A binder for this site on the blue-light-activated protein of Methylobacterium gregans must cover exposed hydrocarbon side chains bordered by acidic and basic groups. Burying the hydrocarbon is favorable, but charged and polar groups that lose their water need new partners.

Target sequence: MNAHLPAPSPVVLVVEDESLVRMVAVDILEDEGFTILEAANADEAWAILEGRADIGVLFTDVNMPGMMDGLALATLVAERWPHIRLVITSGRRGFGNSEMPDNGQFVQKPYRQIDLMSAIAHAA

Starting design, a 92-residue minibinder: SSLERERDMLSEEVRKFLYKKLKELYDEVKDMNKEAKDVLELLIVLVEFGERTHTNAIKNLEAILEHVKEKIGDKKAKDIIKEMLDVLRKNQ

Folding the sequences together gives this model.
């Protein structure tokens, strides 16, 4: 299990449509020492992913509004960039645990800081 | 003026108080306003007591709570927020 431990500080892409919510999420993760990139929606996230090779973690809420929700985005990212780890948050349990990509980690909201950090470290 | 040291740190006691109050606020407003619900879920993480004793993110906590107070019409929620703001301002 621990034959190769993940690097502790991956570049994390945070996808969140509400600017205040996104700011708080970024603040928390930056305080933990991660380098953060931000996107307000799936289109912005995709453009960033296509332009950067150093993104190691996608952090998104499953219930992101718009044409593509966070799970759909994560599924497409897993297909296109299988090296990117997925951390998907949700306020509702059981939205289809079997639908999670192999590299995905689900984090139930409201979550504690240790649960968030564990998911990011595990996903990376 | 110059209260930088006090504003950069929250004691464990203050963090425990804020955690409890944020949970009460969350329960009060989670079905009333989606933005408030989403923000509060993260604020609970932000103030979680434990090994982290201070962060730059704490600097934004007062402004975020004022924003939530302005968006919520619920009197009980506003009273909970006021209690937290009072404590934050006394501990700057």
């Amino acid at each position: 299990m621990n034959a190769h431990l993940p690097a502790p500080s991956p570049v994390v892409l945070v996808v969140e449509d509400e600017s205040l919510v996104r700011m708080v999420a970024v603040d928390i993760l930056e305080d933990e020492g991660f380098t953060i990139l931000e996107a307000a929606n799936a289109d912005e996230a995709w453009a960033i992913l296509e332009g950067r090779a150093d993104i190691g973690v996608l952090f998104t809420d499953v219930n992101m509004p718009g044409m593509m929700d966070g799970l759909a985005l994560a599924t497409l990212v897993a297909e296109r960039w299988p090296h990117i780890r997925l951390v998907i948050t949700s306020g509702r349990r059981g939205f289809g645990n079997s639908e999670m990509p192999d590299n995905g980690q689900f984090v139930q909201k409201p979550y504690r800081q240790i649960d968030l950090m564990s998911a990011i470290a595990h996903a990376a | 003026s110059s209260l930088e040291r006090e504003r950069d740190m929250l004691s464990e006691e203050v963090r425990k108080f804020l955690y409890k109050k944020l949970k009460e606020l969350y329960d009060e407003v989670k079905d009333m306003n989606k933005e408030a619900k989403d923000v509060l879920e993260l604020l609970i993480v932000l103030v979680e007591f434990g090994e982290r004793t201070h962060t730059n993110a704490i600097k934004n906590l007062e402004a975020i709570l004022e924003h939530v107070k302005e968006k919520i019409g619920d009197k009980k929620a506003k009273d909970i927020i006021k209690e937290m703001l009072d404590v934050l301002r006394k501990n700057q």

On the target, helical residues L20, V21, M23, V24 and I28 form the nonpolar patch. E18, D27 and D31 supply acids, and P110 to I114 make up an adjoining stretch. The binder faces this surface mainly with helices 3 and 4 and the loop between them.

All structures and outcomes here come from a prediction model, not from measurement, and real binding may differ. Each mutant is made from the baseline, the best design up to that point. Mutated positions always belong to the binder.

## Mutant 1: positions 34, 42, 43 and 48

K34->F, L42->A, L43->E and E48->R alter helix 3. L42 lies against target V21, V24, A25, I28 and Y111, while L43 meets V24, E48 meets R112 and K34 grazes E18. The mutant scores far below the baseline, with no reliable binding pose. Lost hydrophobic cover and a positive charge beside target R112 are both plausible causes.

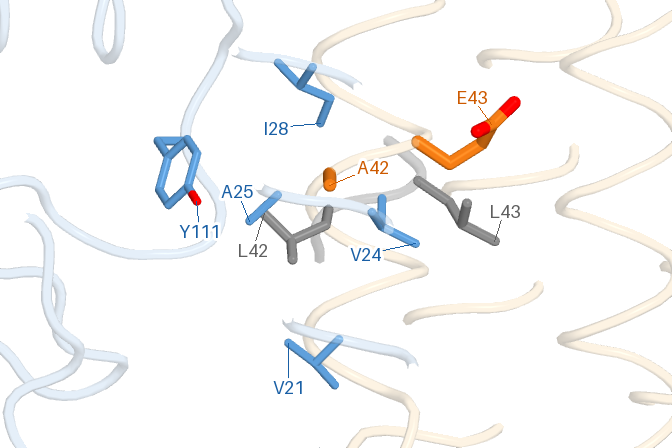
L42->A and L43->E on the baseline pose near target V21, V24, A25, I28 and Y111, with old side chains gray, new ones orange and target residues blue. In every panel, a dashed line is a polar contact in that particular model; the discussion ignores those that don't recur across predictions.

## Mutant 2: position 48

E48->F replaces the helix 3 glutamate that rests against target R112. The calculation strongly disfavors it and cannot place the binder with confidence. Since arginine here also accompanies a lost pose, an acid may suit this basic neighborhood, although E48 shows no salt bridge.

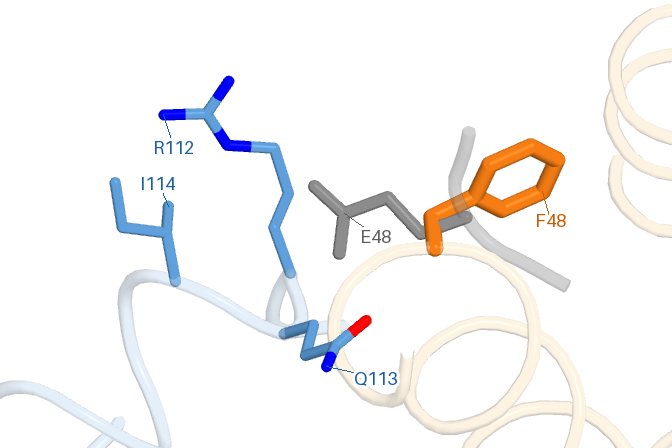
E48->F on the baseline pose, with target R112, Q113 and I114.

## Mutant 3: positions 43, 46, 57 and 64

L43->D, L46->S, A57->K and I64->E make nonpolar positions polar. L43 and L46 cover target V24 and I28. On helix 4, I64 covers target L20, M23 and V24, and A57 touches D27 and bonds to D31 through its backbone. The mutant ranks far lower and has no dependable pose. Burying charges against hydrocarbon is probably costly.

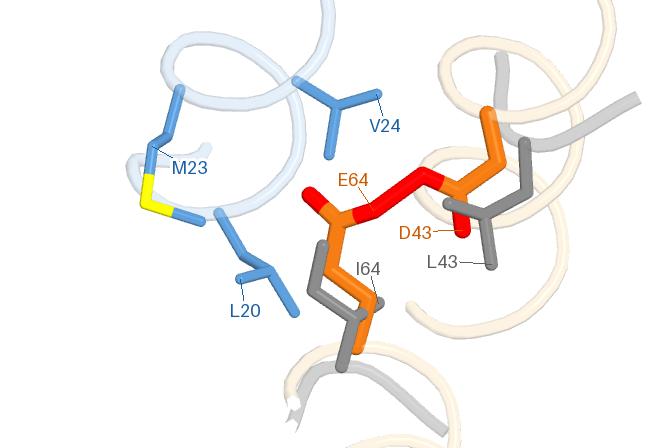
I64->E and L43->D on the baseline pose, with target L20, M23 and V24.

## Mutant 4: positions 35, 38, 43 and 46

The mutations are E35->N, D38->A, L43->M and L46->F. E35 touches target E18, and the leucines meet V24 and I28. D38 contacts target V21 and pairs with K109, but sits near the acids E16 and E18. Binding is predicted to be severely impaired, and the pose becomes uncertain. Removing like charges is evidently not enough in this combination.

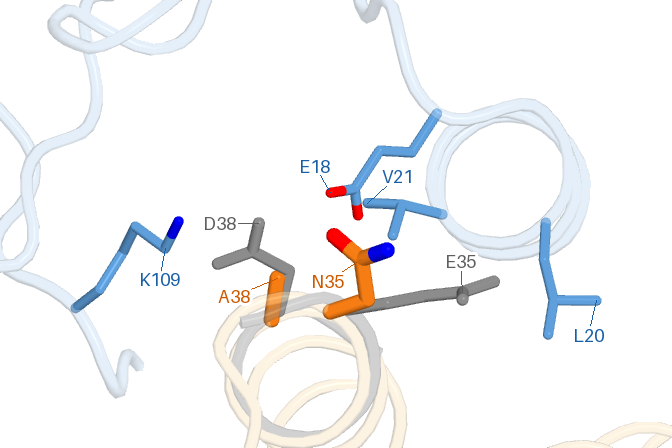
D38->A and E35->N on the baseline pose, with target E18, L20, V21 and K109.

## Mutant 5: positions 35, 52, 55 and 56

E35->I, beside target E18, accompanies R52->K, T55->I and N56->G. R52 forms a salt bridge with target E32 and hydrogen bonds to the D31 backbone. T55 also bonds to D31, which N56 only brushes. A much weaker binder is expected, and no trustworthy pose emerges. Isoleucine cannot replace the threonine hydroxyl, and glycine may loosen helix 4, but neither effect is isolated.

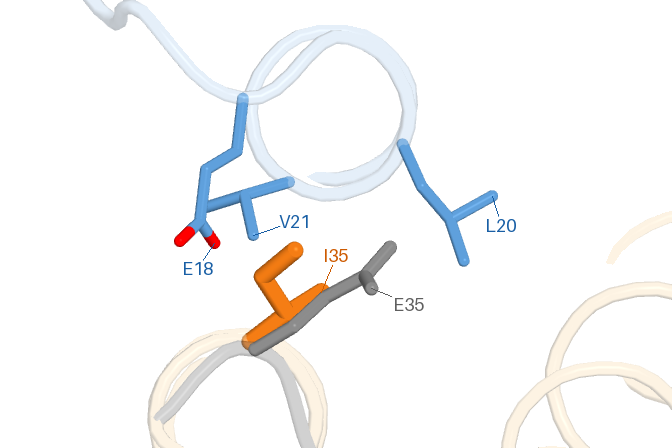
E35->I on the baseline pose, with target E18, L20 and V21.

## Mutant 6: positions 27, 38, 42 and 67

This mutant combines D27->E, D38->H, L42->Q and H67->E. Binder D27, on helix 2, has no lasting target contact. D38 lies near target E16, E18 and K109, L42 covers the nonpolar patch, and H67 touches L20. The calculation strongly favors the mutant, which becomes the baseline.

The pose shifts. H38 hydrogen bonds to target E18, and Q42 bonds to the Y111 backbone while contacting V24 and P110. E67 still meets target L20, and binder E27 stays clear of the interface. The unchanged binder E35 now bonds to target S19 and the backbone of S19 and L20, while binder E41 loses its salt bridge with K109. Trading repulsion for hydrogen bonds probably helps, though no single mutation can be credited.

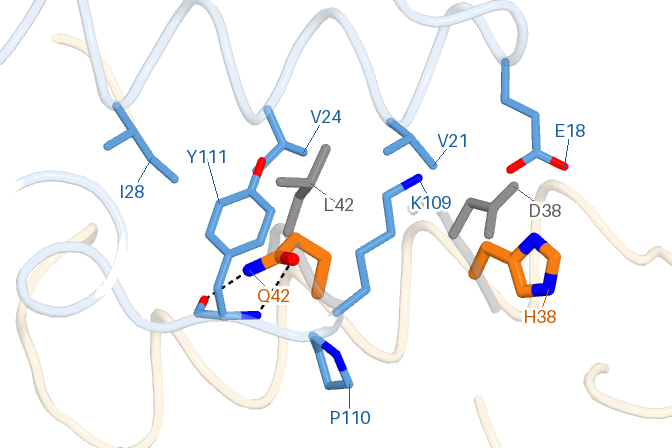
L42->Q and D38->H with target E18, V21, V24, I28, K109, P110 and Y111.

## Mutant 7: position 63

A63->R lengthens a helix 4 residue that scarcely reaches target M23. The mutant scores above the baseline and replaces it. R63 lies against M23, probably using the hydrocarbon portion of its side chain. Elsewhere, binder L46 gains contact with target Q113, and binder E51 meets R112 and bonds to the I114 backbone, so better overall seating may contribute.

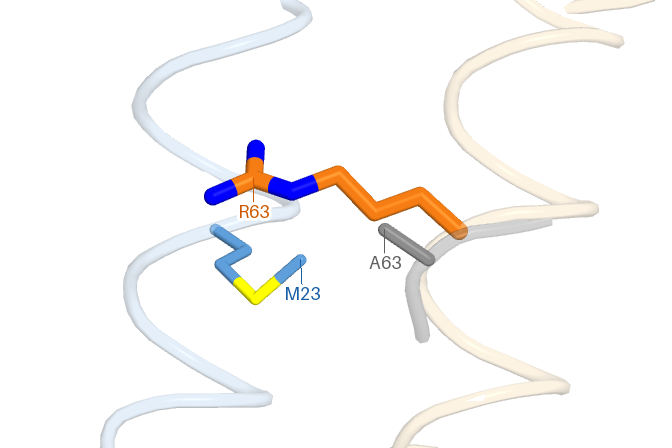
A63->R with target M23.

## Mutant 8: position 67

E67->K reverses the charge of a helix 4 residue touching target L20. The ranking is essentially unchanged, and the baseline keeps E67. Lysine contacts both L20 and M23, suggesting that the side chain's hydrocarbon stem matters more here than its charge.

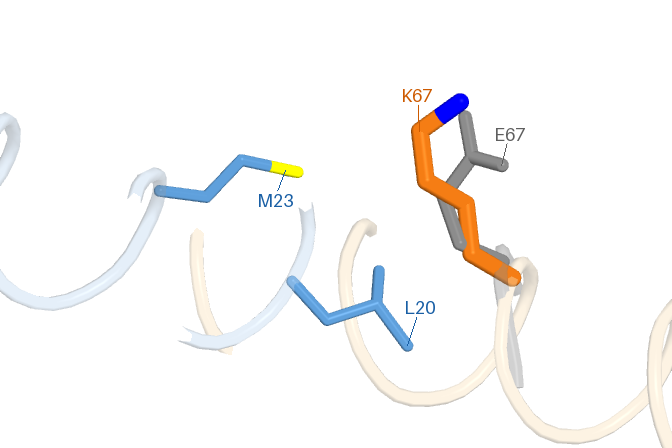
E67->K with target L20 and M23.

## Mutant 9: position 35

E35->K replaces the glutamate that touches target E18 and L20 and bonds to S19 and the adjacent backbone. The mutant falls far below the baseline in score. K35 retains only the E18 contact, and binder H38 loses its hold on E18. Glutamate probably caps the exposed backbone NH groups at the start of the target helix, which lysine cannot do despite its attraction to nearby acids.

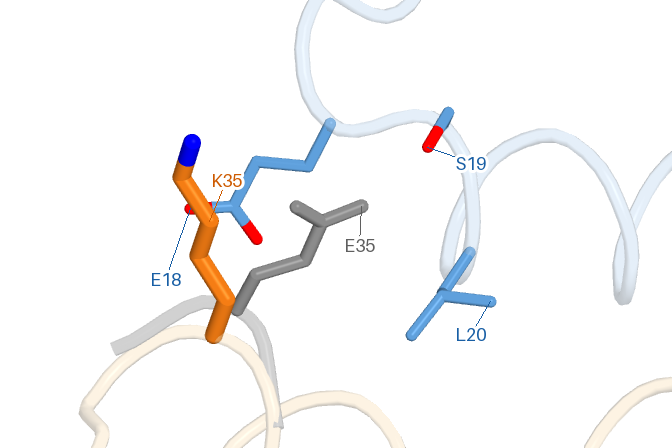
E35->K with target E18, S19 and L20.

## Mutant 10: positions 45, 52, 57 and 60

V45->K, R52->Y, A57->Y and N60->Q are made together. V45 meets target P110 and R112. R52 now forms salt bridges with target D27 and D31, touches I28 and bonds to Q113. N60 contacts D27, as A57 does faintly. The mutant scores about level with the baseline and is not retained. Y52 hydrogen bonds to target D27 and Y57 to D31, while K45 and Q60 keep the earlier contacts. The tyrosines may offset the lost salt bridges and the lost bond from binder H54 to D31.

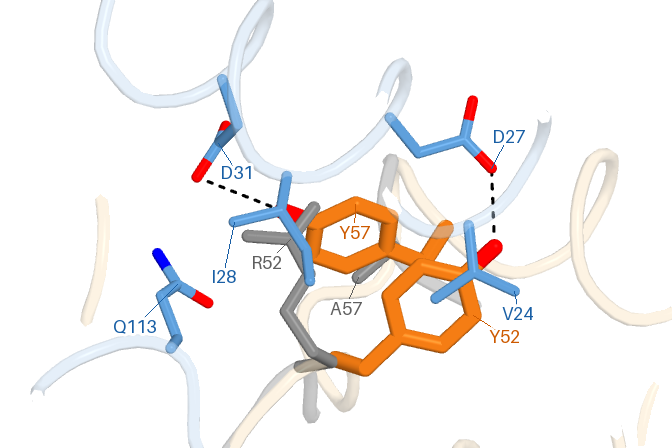
R52->Y and A57->Y with target V24, D27, I28, D31 and Q113.

## Mutant 11: position 39

V39->L enlarges a helix 3 residue seated on target L20 and V21. It is predicted to impair binding greatly. The binder shifts, leaving L39 only skimming target P110, Y111 and R112, and binder E35 loses its bond to S19. The space probably cannot accommodate leucine.

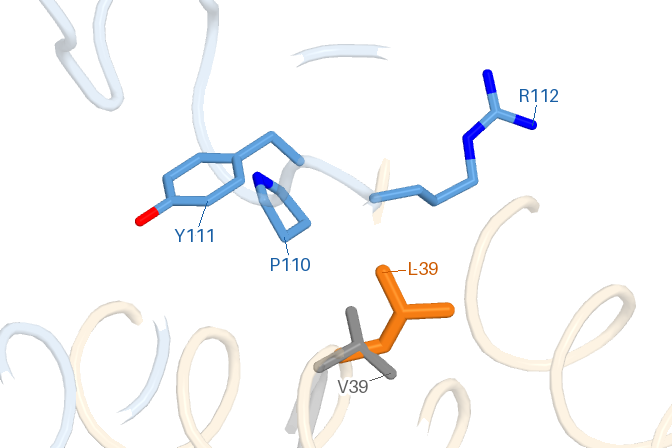
V39->L, with the baseline binder laid onto the new pose, near target P110, Y111 and R112.

## Mutant 12: position 49

F49->M exchanges the helix 3 ring resting on target R112 for a flexible chain. The mutant ranks lower. M49 makes no persistent contact, and binder E51 loses its bonds to the backbone of target Q113 and I114. The ring may support both the arginine and the neighboring binder loop.

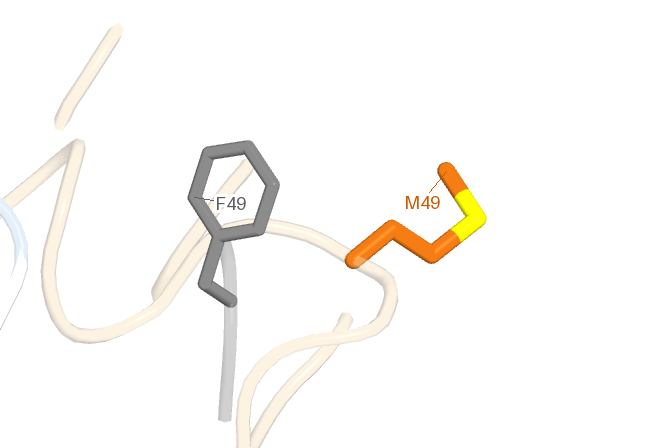
F49->M, with the baseline binder laid onto the new pose and no target residue near enough to draw.

## Mutant 13: positions 35, 49, 54 and 64

E35->D shortens the residue bonded to target S19, and F49->Y adds a hydroxyl beside R112. H54->D replaces a loop residue bonded to target D31, and I64->A trims a light contact with M23 and V24. The calculation heavily disfavors the mutant. The binder adopts a different pose in which all four residues only graze the target. Aspartate may be too short at 35 and repelled by target D31 at 54.

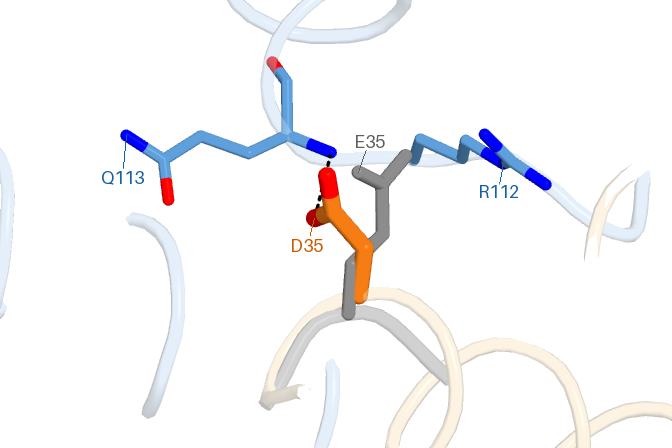
E35->D, with the baseline binder laid onto the new pose, near target R112 and Q113.

## Mutant 14: positions 38, 42, 54 and 64

The mutations are H38->I, Q42->M, H54->K and I64->M. The first three residues hydrogen bond to target E18, the Y111 backbone and D31, respectively, and I64 brushes M23 and V24. The mutant ranks far lower. I38 meets target V21, M42 keeps the nonpolar contacts, and M64 lies more fully on M23 and V24, but K54 hardly reaches D31. The added packing apparently cannot compensate for the lost hydrogen bonds.

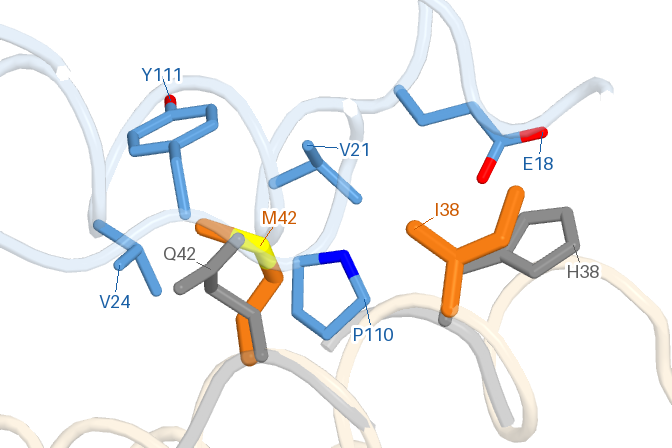
Q42->M and H38->I with target E18, V21, V24, P110 and Y111.

## Mutant 15: position 45

V45->E puts an acid on helix 3 where valine contacts target P110 and R112. The result is expected to be a weaker binder. E45 touches the same residues, so the contacts do not explain the decline. It forms no salt bridge with R112 and may pay for partial burial, although lysine is tolerated here within mutant 10.

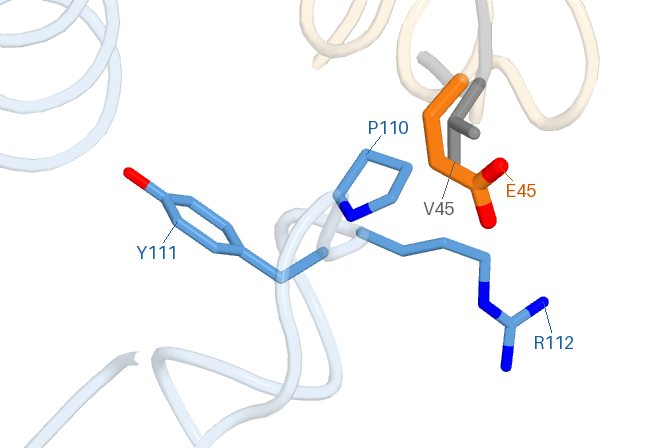
V45->E with target P110, Y111 and R112.

## Mutant 16: positions 35, 46, 57 and 63

E35->A, L46->Y, A57->S and R63->I span both helices. E35 bonds to target S19 and the nearby backbone, L46 contacts I28, R112 and Q113, A57 grazes D27, and R63 covers M23. The mutant scores well below the baseline, by a large margin. Y46 keeps target I28 and bonds to D31, I63 still meets M23, and S57 has no stable contact. A35 loses the hydrogen bonds, and binder E51 loses its salt bridge with R112. Either loss could contribute.

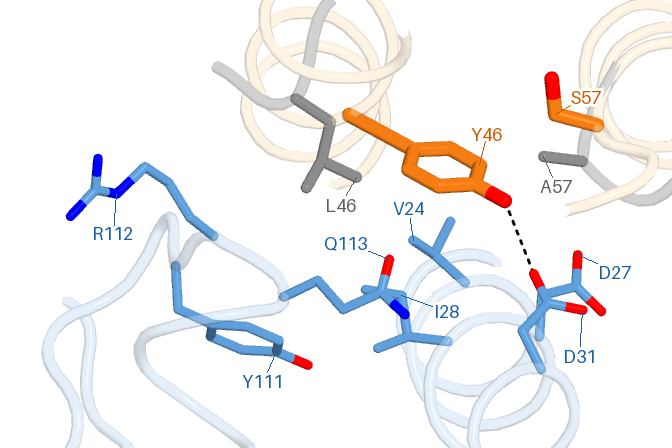
L46->Y and A57->S with target V24, D27, I28, D31, Y111, R112 and Q113.

## Mutant 17: position 39

V39->G removes the side chain covering target L20 and V21. The calculation disfavors it. Glycine makes only slight contact there, although binder I64, E67 and V68 gain contacts with the nonpolar patch. Glycine probably underfills the space and may weaken helix 3, whereas leucine appears to overfill it.

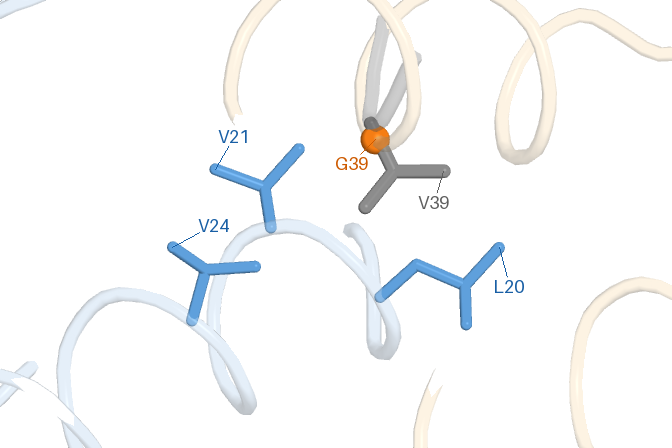
V39->G with target L20, V21 and V24.

## Mutant 18: position 51

E51->S shortens the loop residue that pairs with target R112 and bonds to the backbone of Q113 and I114. The mutation is predicted to impair binding. S51 holds no regular contact, and binder R52 loses its salt bridge with target D27. Glutamate's reach and charge probably anchor the loop.

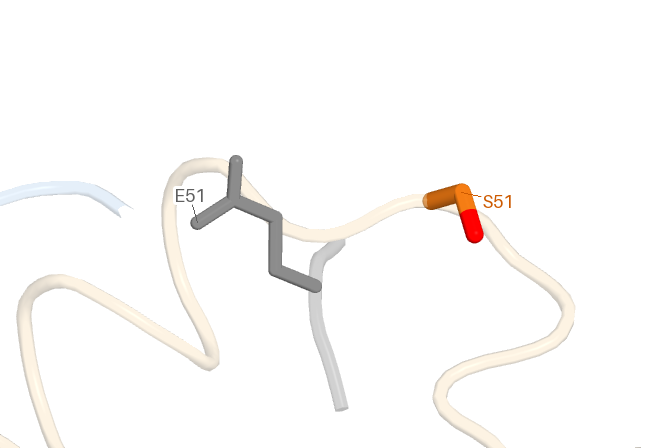
E51->S, with the baseline binder laid onto the new pose and no target residue within drawing range.

## Mutant 19: positions 49, 54, 64 and 68

F49->L, H54->F, I64->R and V68->E are combined. F49 rests on target R112 and H54 bonds to D31, while I64 lightly touches M23 and V24, and V68 grazes L20. The mutant ranks far below the baseline. L49 keeps target R112 and R64 meets M23, but F54 and E68 make no sustained contact. Binder L46 and E51 also lose packing against R112. The missing bond to D31 is one possible cause among several.

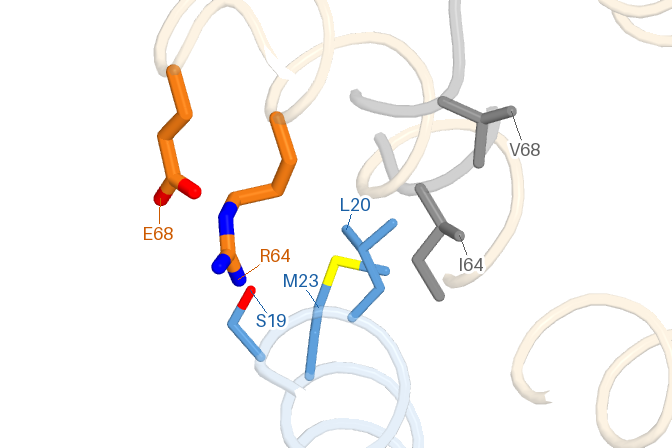
I64->R and V68->E, with the baseline binder laid onto the new pose, near target S19, L20 and M23.

## What the predictions favor

The best design is mutant 7, which carries D27->E, D38->H, L42->Q, H67->E and A63->R. It ranks far above the starting design, and its interface is confidently predicted.

Final design: SSLERERDMLSEEVRKFLYKKLKELYEEVKDMNKEAKHVLEQLIVLVEFGERTHTNAIKNLERILEEVKEKIGDKKAKDIIKEMLDVLRKNQ

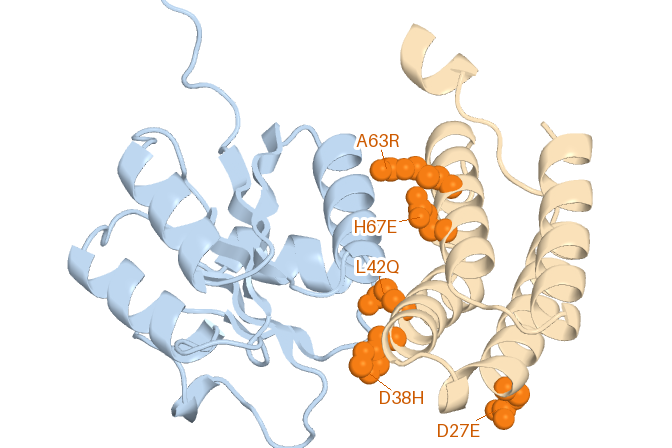
The final complex, with the target pale blue, the binder pale orange and side chains that differ from the start as orange spheres.

The predictions favor a closely fitted nonpolar center held by polar anchors. In the center, binder position 39 needs valine's size against target L20 and V21, and L46 covers I28. Valine at 45 and phenylalanine at 49 suit the region around target R112. Long side chains at 63 and 67 reach target M23 and L20, with either charge tolerated at 67.

At one edge, binder E35 bonds to the start of the target helix, and at the other, E51 holds R112 and the backbone beyond it. Hydrogen-bond donors at binder positions 38, 42 and 54 match target E18, the Y111 backbone and D31, though these are tested only in combination. Binder R52 pairs with target D27 and D31, and tyrosines at 52 and 57 offer a comparable alternative within one combined mutant.

The changes to avoid are replacing E35, shortening E51, enlarging or removing the side chain at 39, glutamate at 45, methionine at 49 and, at least in the starting design, phenylalanine at 48. Combinations that put charges on the nonpolar patch or trade hydrogen bonds for extra hydrocarbon are also disfavored by the calculation.